Scientist: The site on this DUF7718 domain-containing protein is mostly beta strands, with aromatic and aliphatic side chains lying among arginines and acids. How does a nanobody cover the greasy parts while accommodating the charges?

The target sequence is: MSETQFIVYLDEAQRNRYRHWHIWRFGEITGFLIQYEAFINEQWYPVVRYDATHGQPHRDVLHPDGSQSKEMYSYYNNAEVVTIGKQDIFRNWQQYRASFEREMER

The starting nanobody is: QVQLVEYGGGSVQAGGYLRLSCVASGSSFSFDSMGWYRQAPGKERELVASIIGGRYTAYADSVKGRFTISRDNAKNTVYLQMNSLKPEDTAVYYCAARNLDRSNKLYWGQGTQVTVSS

Modelled complex:
Amino acid sequence: MSETQFIVYLDEAQRNRYRHWHIWRFGEITGFLIQYEAFINEQWYPVVRYDATHGQPHRDVLHPDGSQSKEMYSYYNNAEVVTIGKQDIFRNWQQYRASFEREMER
Amino acid sequence: QVQLVEYGGGSVQAGGYLRLSCVASGSSFSFDSMGWYRQAPGKERELVASIIGGRYTAYADSVKGRFTISRDNAKNTVYLQMNSLKPEDTAVYYCAARNLDRSNKLYWGQGTQVTVSS
């Protein structure tokens, strides 16, 4: 069993990052977390989360009111969803941040 | 300065239980991850259990289903509930903590002895 964890900053100002954690066992990923986090008003907020809680990989979009929207990736394995999640965050973090901030202002 | 102090080690008979705790002091911040490692005589230190963000856990195969890691972020404390103990669990148990954002420094406790007799 091995564990890998690190943070990657997405911009020069270091106000946007993703968090990577996974467990590797017997040649496969058996648990993971890929999470986009935004630094807003002097604190970090989780905004988008990919993990395999309850045994199936999925995406949670987190909202400032504490609610979340879930999309299942039931036909993908964990390693595929790790890749999908990183690509989604790299490509779309600006849109995720903008939506989150608009919701905070309401 | 950061210090990690383990509590709850000792000697028990096989089939018994122990609860370890580790209190972090000297820090104005919460750790990203905390965990427990162990080292038996003549063996390498190995990861026993880890917890990230209060909900993501990992366990060594040899302890899965018997040990439970948890943490209390308000107290900067991590716990290891050890049930159904076996002689093979005999080791020095070390608390570890890490903050990836601040320094990526891994902090270690001094270790506490756990001895399981048959």
């Amino acid at each position: 069993m091995s564990e890998t964890q690190f943070i990657v900053y997405l911009d020069e100002a270091q106000r946007n990052r993703y968090r990577h954690w996974h467990i590797w066992r017997f040649g496969e990923i058996t648990g993971f977390l890929i999470q986009y986090e935004a630094f807003i008003n002097e604190q970090w907020y989780p905004v988008v989360r990919y993990d395999a809680t309850h045994g199936q990989p999925h995406r949670d979009v987190l909202h400032p009111d504490g609610s979340q929207s879930k999309e299942m990736y039931s036909y993908y394995n964990n390693a595929e969803v790790v890749t999908i999640g990183k690509q989604d965050i790299f490509r779309n973090w600006q849109q995720y941040r903008a939506s989150f901030e608009r919701e905070m202002e309401r | 300065q950061v210090q990690l102090v383990e509590y709850g080690g000792g000697s028990v008979q096989a089939g018994g239980y122990l609860r370890l705790s580790c209190v972090a002091s000297g820090s104005s911040f919460s750790f990203d991850s905390m965990g427990w490692y162990r080292q038996a005589p003549g063996k390498e230190r190995e990861l026993v259990a880890s917890i990230i963000g209060g909900r993501y856990t990992a366990y060594a195969d040899s302890v899965k289903g018997r040990f439970t890691i948890s943490r209390d972020n308000a107290k900067n404390t991590v716990y290891l509930q050890m049930n159904s103990l076996k002689p093979e669990d005999t080791a020095v148990y070390y608390c570890a903590a890490r903050n990836l954002d601040r320094s990526n420094k891994l902090y270690w406790g001094q270790g506490t002895q756990v001895t399981v007799s048959s």

Colleague: Every structure and binding effect here is a computed prediction, not a measurement. Numbering runs sequentially along each chain, with no antibody scheme. At the start, CDR2 lies over target W21, I23 and L33, CDR1 meets target Q5 and R19, and CDR3 reaches from target Q5 to Y9 and R17. The framework also touches target M1, R25 and F26.

Scientist: In CDR3, D101 hydrogen-bonds to target Y9 and forms a salt bridge with target R17. What does D101A do?

Colleague: It is predicted to be harmless but no gain, so the start remains the working design. The variant has no reliable pose. Alanine can make neither interaction, which suggests that they add little net benefit.

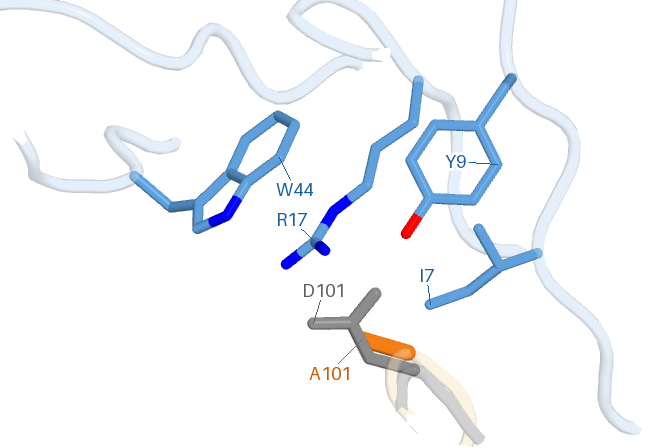
D101A is shown with the old side chain gray, the new one orange, and target I7, Y9, R17 and W44 blue. Dashes in these pictures mark polar contacts in a single prediction; a bond that most other predictions lack is treated as absent in the text.

Scientist: D32 in CDR1 pairs with target R19. What about D32E?

Colleague: Predicted affinity is lower, and the new contacts are uncertain. The charge is unchanged, so perhaps the salt bridge depends on aspartate's shorter reach.

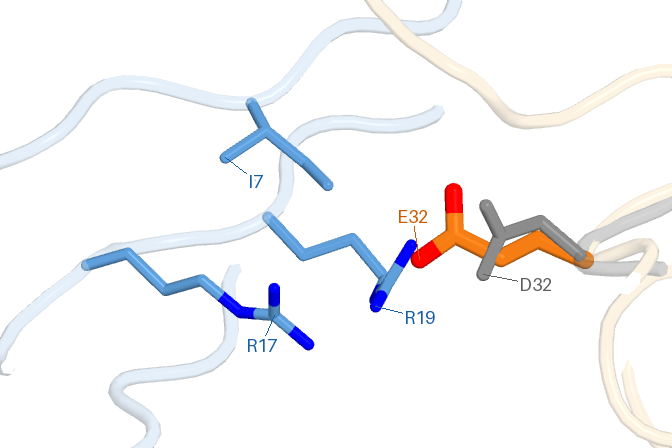
D32E is overlaid on the earlier pose, near target I7, R17 and R19.

Scientist: T57 in CDR2 only grazes target W21. How does T57W fare?

Colleague: It scores below the working design. No dependable pose explains why, though such a large ring may disturb the loop.

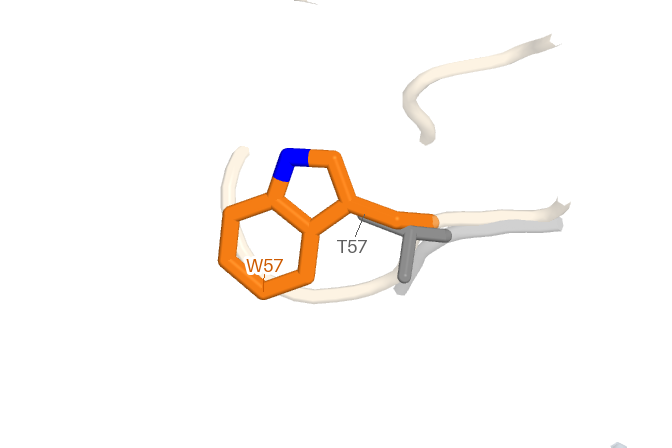
T57W is shown with no target residue close enough to draw.

Scientist: G53, also in CDR2, has no lasting contact with the target. What happens with G53L?

Colleague: That is predicted to improve binding greatly, and it becomes the working design. The leucine rests against target R19. An arginine has a hydrocarbon stem beneath its charged tip, and leucine plausibly covers surface there that glycine leaves bare.

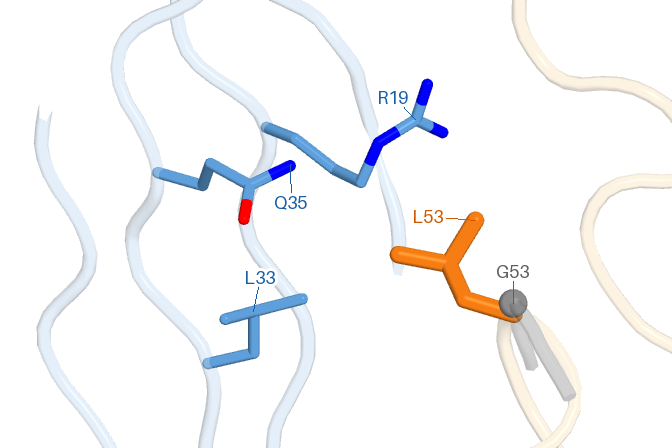
G53L is shown with target R19, L33 and Q35.

Scientist: N104 in CDR3 also lacks a regular partner. And N104D?

Colleague: Predicted affinity is about the same, and the change is not kept. The aspartate finds no partner either, so its charge probably sits too far from the target to matter.

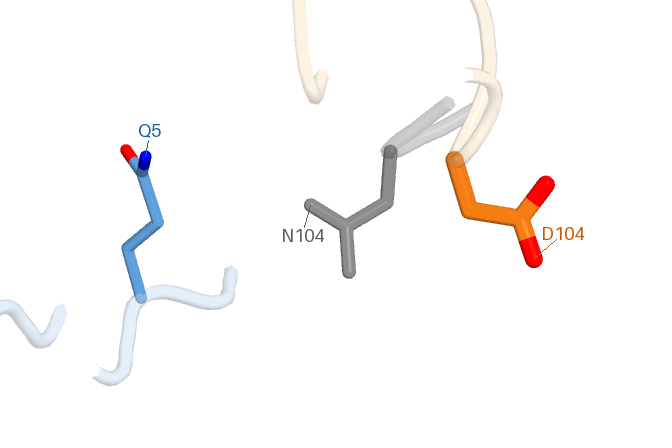
N104D is shown with target Q5.

Scientist: I52 lies against target W21, T57 brushes that ring, and L100 covers target Q5, F6 and I7. What comes of I52T+T57L+L100F?

Colleague: Together they are expected to hurt badly, and the design cannot be placed with confidence. Threonine might weaken the packing on target W21, or phenylalanine might crowd the strand, but no single change can be blamed.

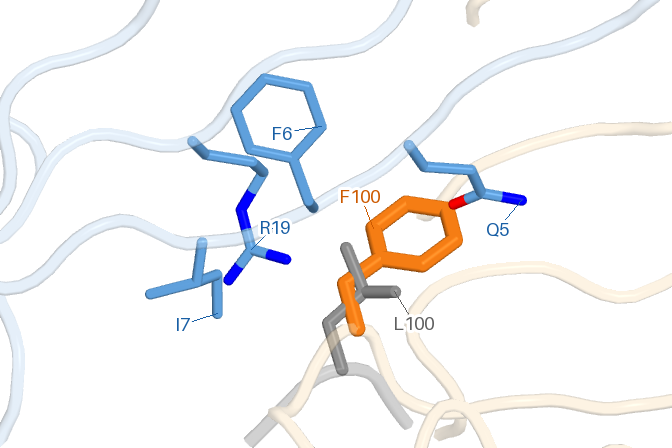
L100F is overlaid on the earlier pose, with target Q5, F6, I7 and R19.

Scientist: A58 in CDR2 sits against target I23. What does A58W do?

Colleague: It scores far below the working design. The pose is unresolved, but if a methyl group already reaches the target, there is probably no room for an indole.

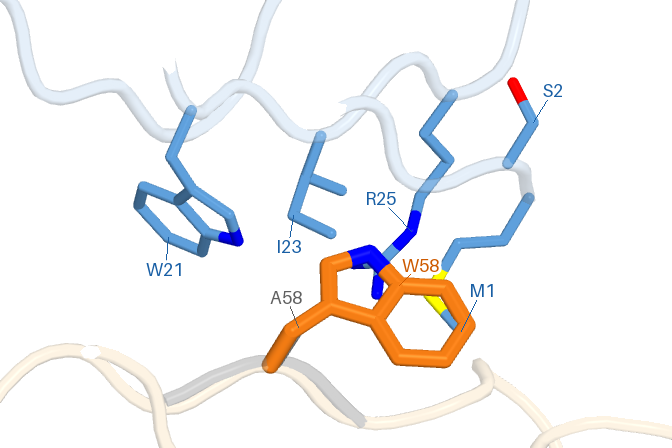
A58W is overlaid on the earlier pose, near target M1, W21, I23 and R25.

Scientist: R55 in CDR2 puts its positive charge near target R49. How about R55Q?

Colleague: The change is predicted to be neutral, so R55 stays. Glutamine removes the like-charge pairing and makes no consistent contact. The repulsion may be weak to begin with, as it often is between flexible side chains in water.

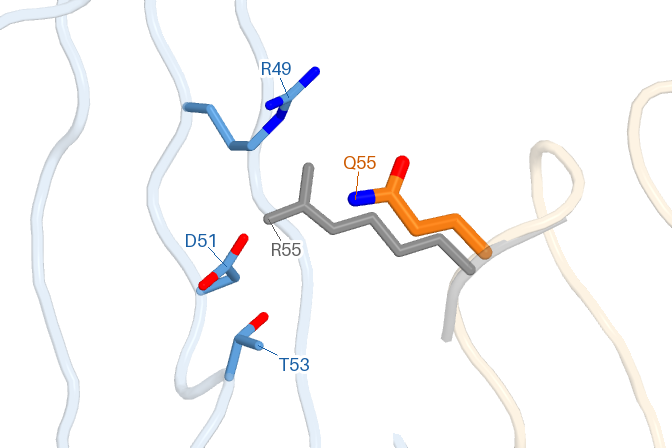
R55Q is shown with target R49, D51 and T53.

Scientist: Take L100 on its own, over target Q5, F6 and I7. What follows from L100S?

Colleague: It is predicted to impair binding. Serine keeps only the contact with target I7, so leucine's broader nonpolar cover of this strand seems to be useful.

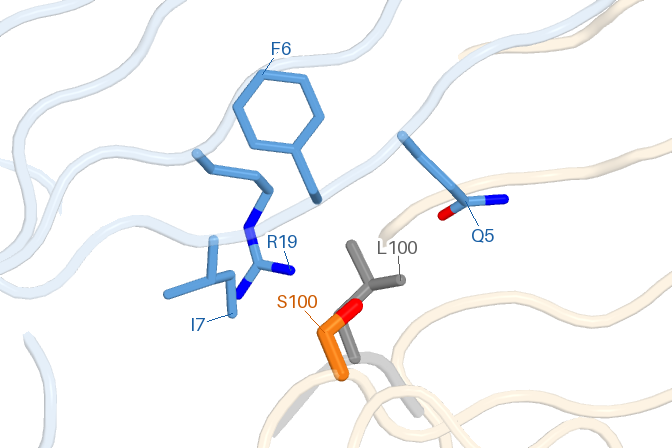
L100S is shown with target Q5, F6, I7 and R19.

Scientist: L53 touches target R19, and R55 is near target R49. Y56 lies against target W21, L33 and D51, hydrogen-bonding to that aspartate. What about L53I+R55S+Y56N?

Colleague: This design has lower predicted affinity. I53 still meets target R19, S55 has no stable partner, and N56 only skims the patch that tyrosine fills. Elsewhere, binder I52 gains contact with target L33, and binder K64 is no longer close to target R25. Losing the tyrosine's ring and hydrogen bond is a plausible cause, although the changes are not separated.

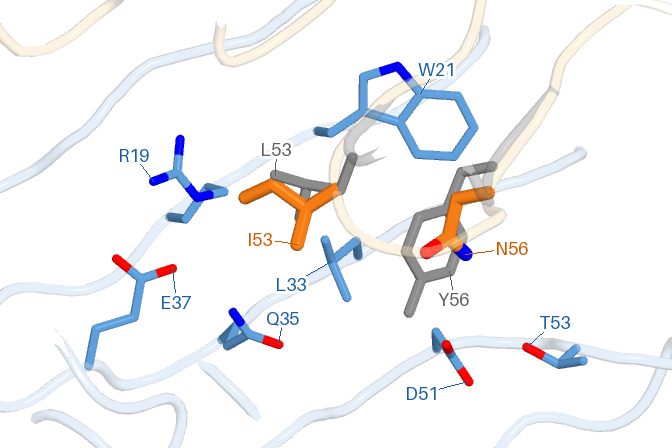
Y56N and L53I are shown with target residues including R19, W21, L33 and D51.

Scientist: S50 in CDR2 hydrogen-bonds to target E3. How does S50Y compare?

Colleague: It is expected to hurt. The tyrosine contacts target E3, W21 and I23 and hydrogen-bonds to that tryptophan, while binder I52 now reaches target Q5. These added contacts don't explain the drop. Possibly the lost serine hydrogen bond or the extra bulk outweighs them.

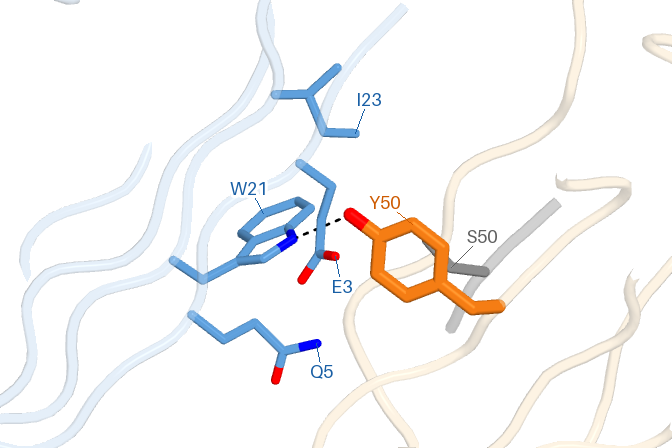
S50Y is shown with target E3, Q5, W21 and I23.

Scientist: Back at D101, with its links to target Y9 and R17, what does D101T do?

Colleague: Predicted affinity is much lower, with no trustworthy pose. Alanine gives up the same links harmlessly in the starting design, so their loss is an unlikely explanation on its own. Threonine's branching next to the backbone may instead alter the shape of CDR3.

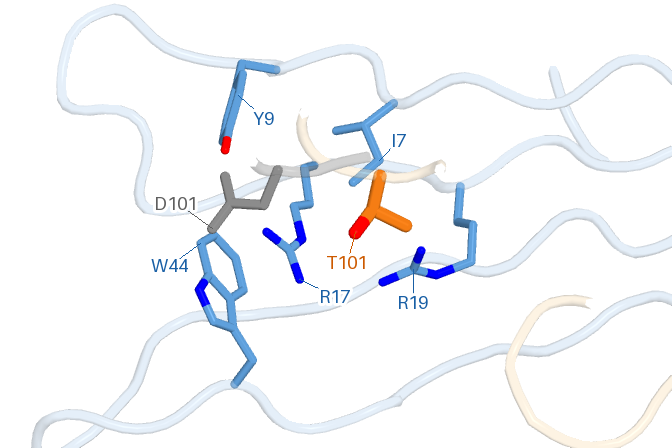
D101T is overlaid on the earlier pose, near target I7, Y9, R17 and R19.

Scientist: And S50R, at the serine that bonds to target E3?

Colleague: It scores below the working design, even though arginine packs against target E3 and forms a salt bridge with it. Taken with the tyrosine result, this suggests that the position suits a small side chain, and that a complementary charge cannot make up for size.

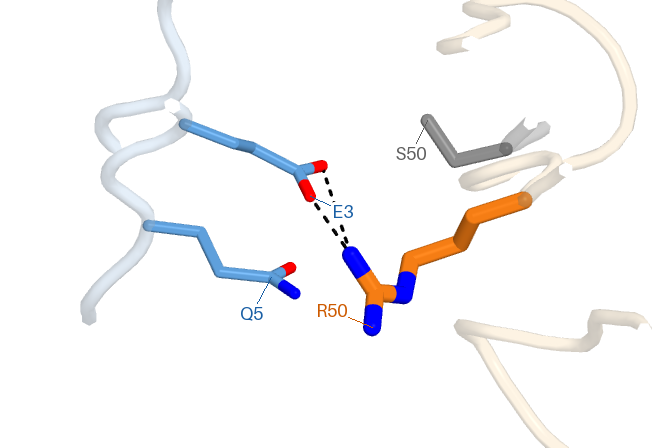
S50R is shown with target E3 and Q5.

Scientist: I52 rests on target W21. What is the effect of I52F?

Colleague: It is predicted to be helpful, and joins G53L in the working design. Phenylalanine keeps the contact with target W21 and extends to target Q5 and L33. Its flat ring probably covers this largely nonpolar patch more fully.

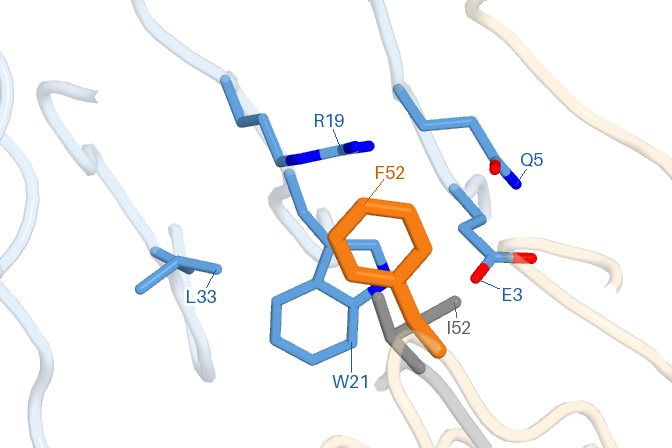
I52F is shown with target E3, Q5, R19, W21 and L33.

Scientist: In CDR3, N99 and R102 have no persistent target contacts, while D101 still engages target Y9 and R17. What about N99D+D101A+R102Y?

Colleague: The combination scores above the working design and replaces it. D99 and Y102 make no regular contact, A101 only brushes target I7, Y9 and R17, and binder R98 now settles against target Q5. The loop may sit differently, but the contacts don't establish a cause or single out one change.

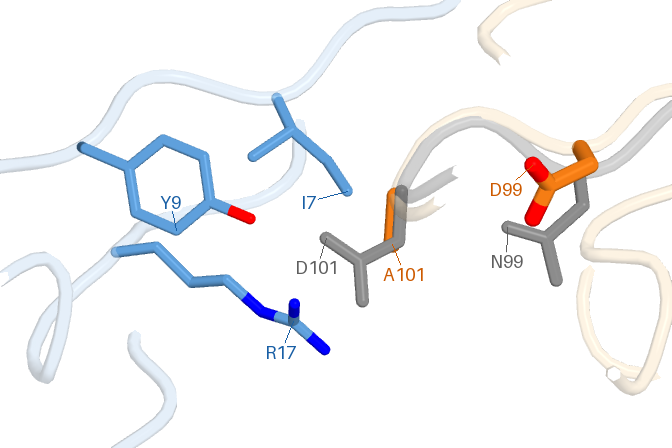
D101A and N99D are shown with target I7, Y9 and R17.

Scientist: Y56 covers target W21 and L33 and bonds to target D51. How does Y56R fare?

Colleague: It is predicted to be very harmful, and no clear pose emerges. Arginine could in principle pair with the aspartate, but it is probably a poor substitute for an aromatic ring on the neighboring hydrophobic surface.

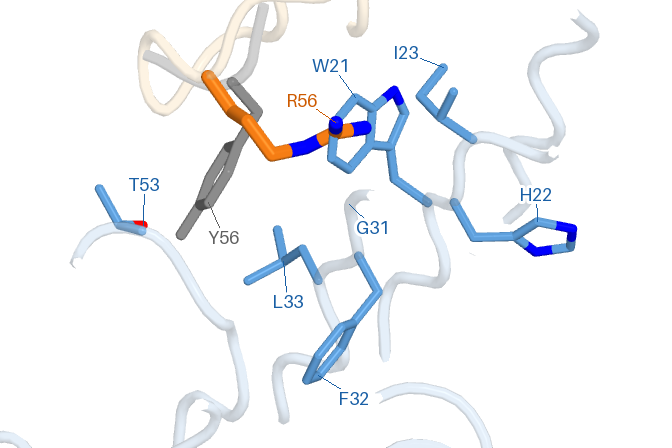
Y56R is overlaid on the earlier pose, near target W21, I23, F32 and L33.

Scientist: Binder S33 hydrogen-bonds to target Q5, R98 lies against that same glutamine, and T57 lightly touches target W21. What happens with S33Y+T57V+R98H?

Colleague: Predicted affinity falls sharply, and the binding geometry is uncertain. Altering these partners of target Q5 together may disrupt the fit around it, but the loss cannot be assigned to any one change.

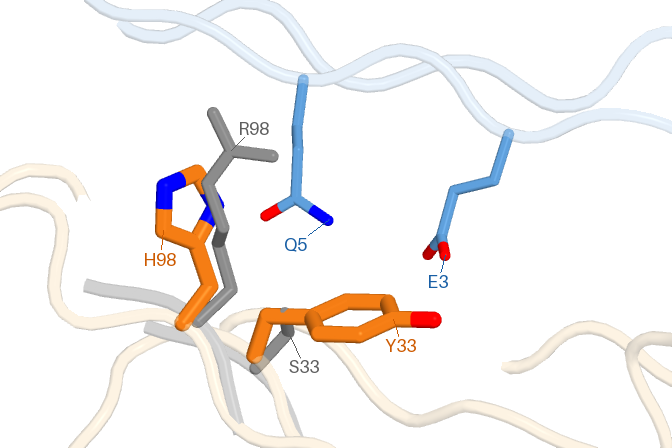
R98H and S33Y are overlaid on the earlier pose, with target E3 and Q5.

Scientist: Which design comes out best overall?

Colleague: The one carrying I52F+G53L+N99D+D101A+R102Y. Its predicted affinity is far higher than that of the start, and its interface is modelled with moderate confidence.

Its sequence is: QVQLVEYGGGSVQAGGYLRLSCVASGSSFSFDSMGWYRQAPGKERELVASIFLGRYTAYADSVKGRFTISRDNAKNTVYLQMNSLKPEDTAVYYCAARDLAYSNKLYWGQGTQVTVSS

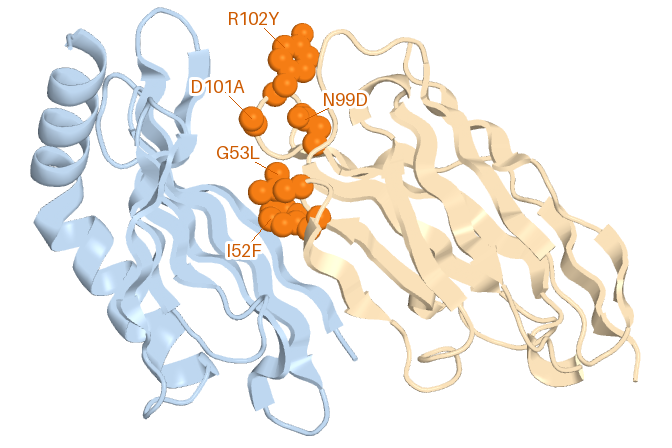
The whole final complex is shown with the target pale blue, the binder pale orange, and side chains that differ from the start as orange spheres.

Scientist: So what does this target want from a binder?

Colleague: The predictions favor a CDR2 that supplies well-fitted hydrophobic cover: leucine at 53 against target R19, phenylalanine at 52 over target W21 and L33, and tyrosine at 56 on the same patch, bonding to target D51. In CDR3, they favor leucine at 100 along target Q5, F6 and I7.

Around that core, they favor short side chains: D32 for target R19, S50 for target E3 and A58 for target I23. The model also retains binder S33 on target Q5, binder L47 on target M1 and binder D61 on target R25 and F26, though none is changed alone. The salt bridge from binder position 101 appears dispensable, with alanine tolerated but threonine strongly disfavored.

The predictions argue against bulky residues at binder positions 50, 57 and 58, a longer acid at 32, and trading Y56 or L100 for a nonaromatic polar side chain. At this site, adding nonpolar contact where there is room is expected to help more than adding charge pairs.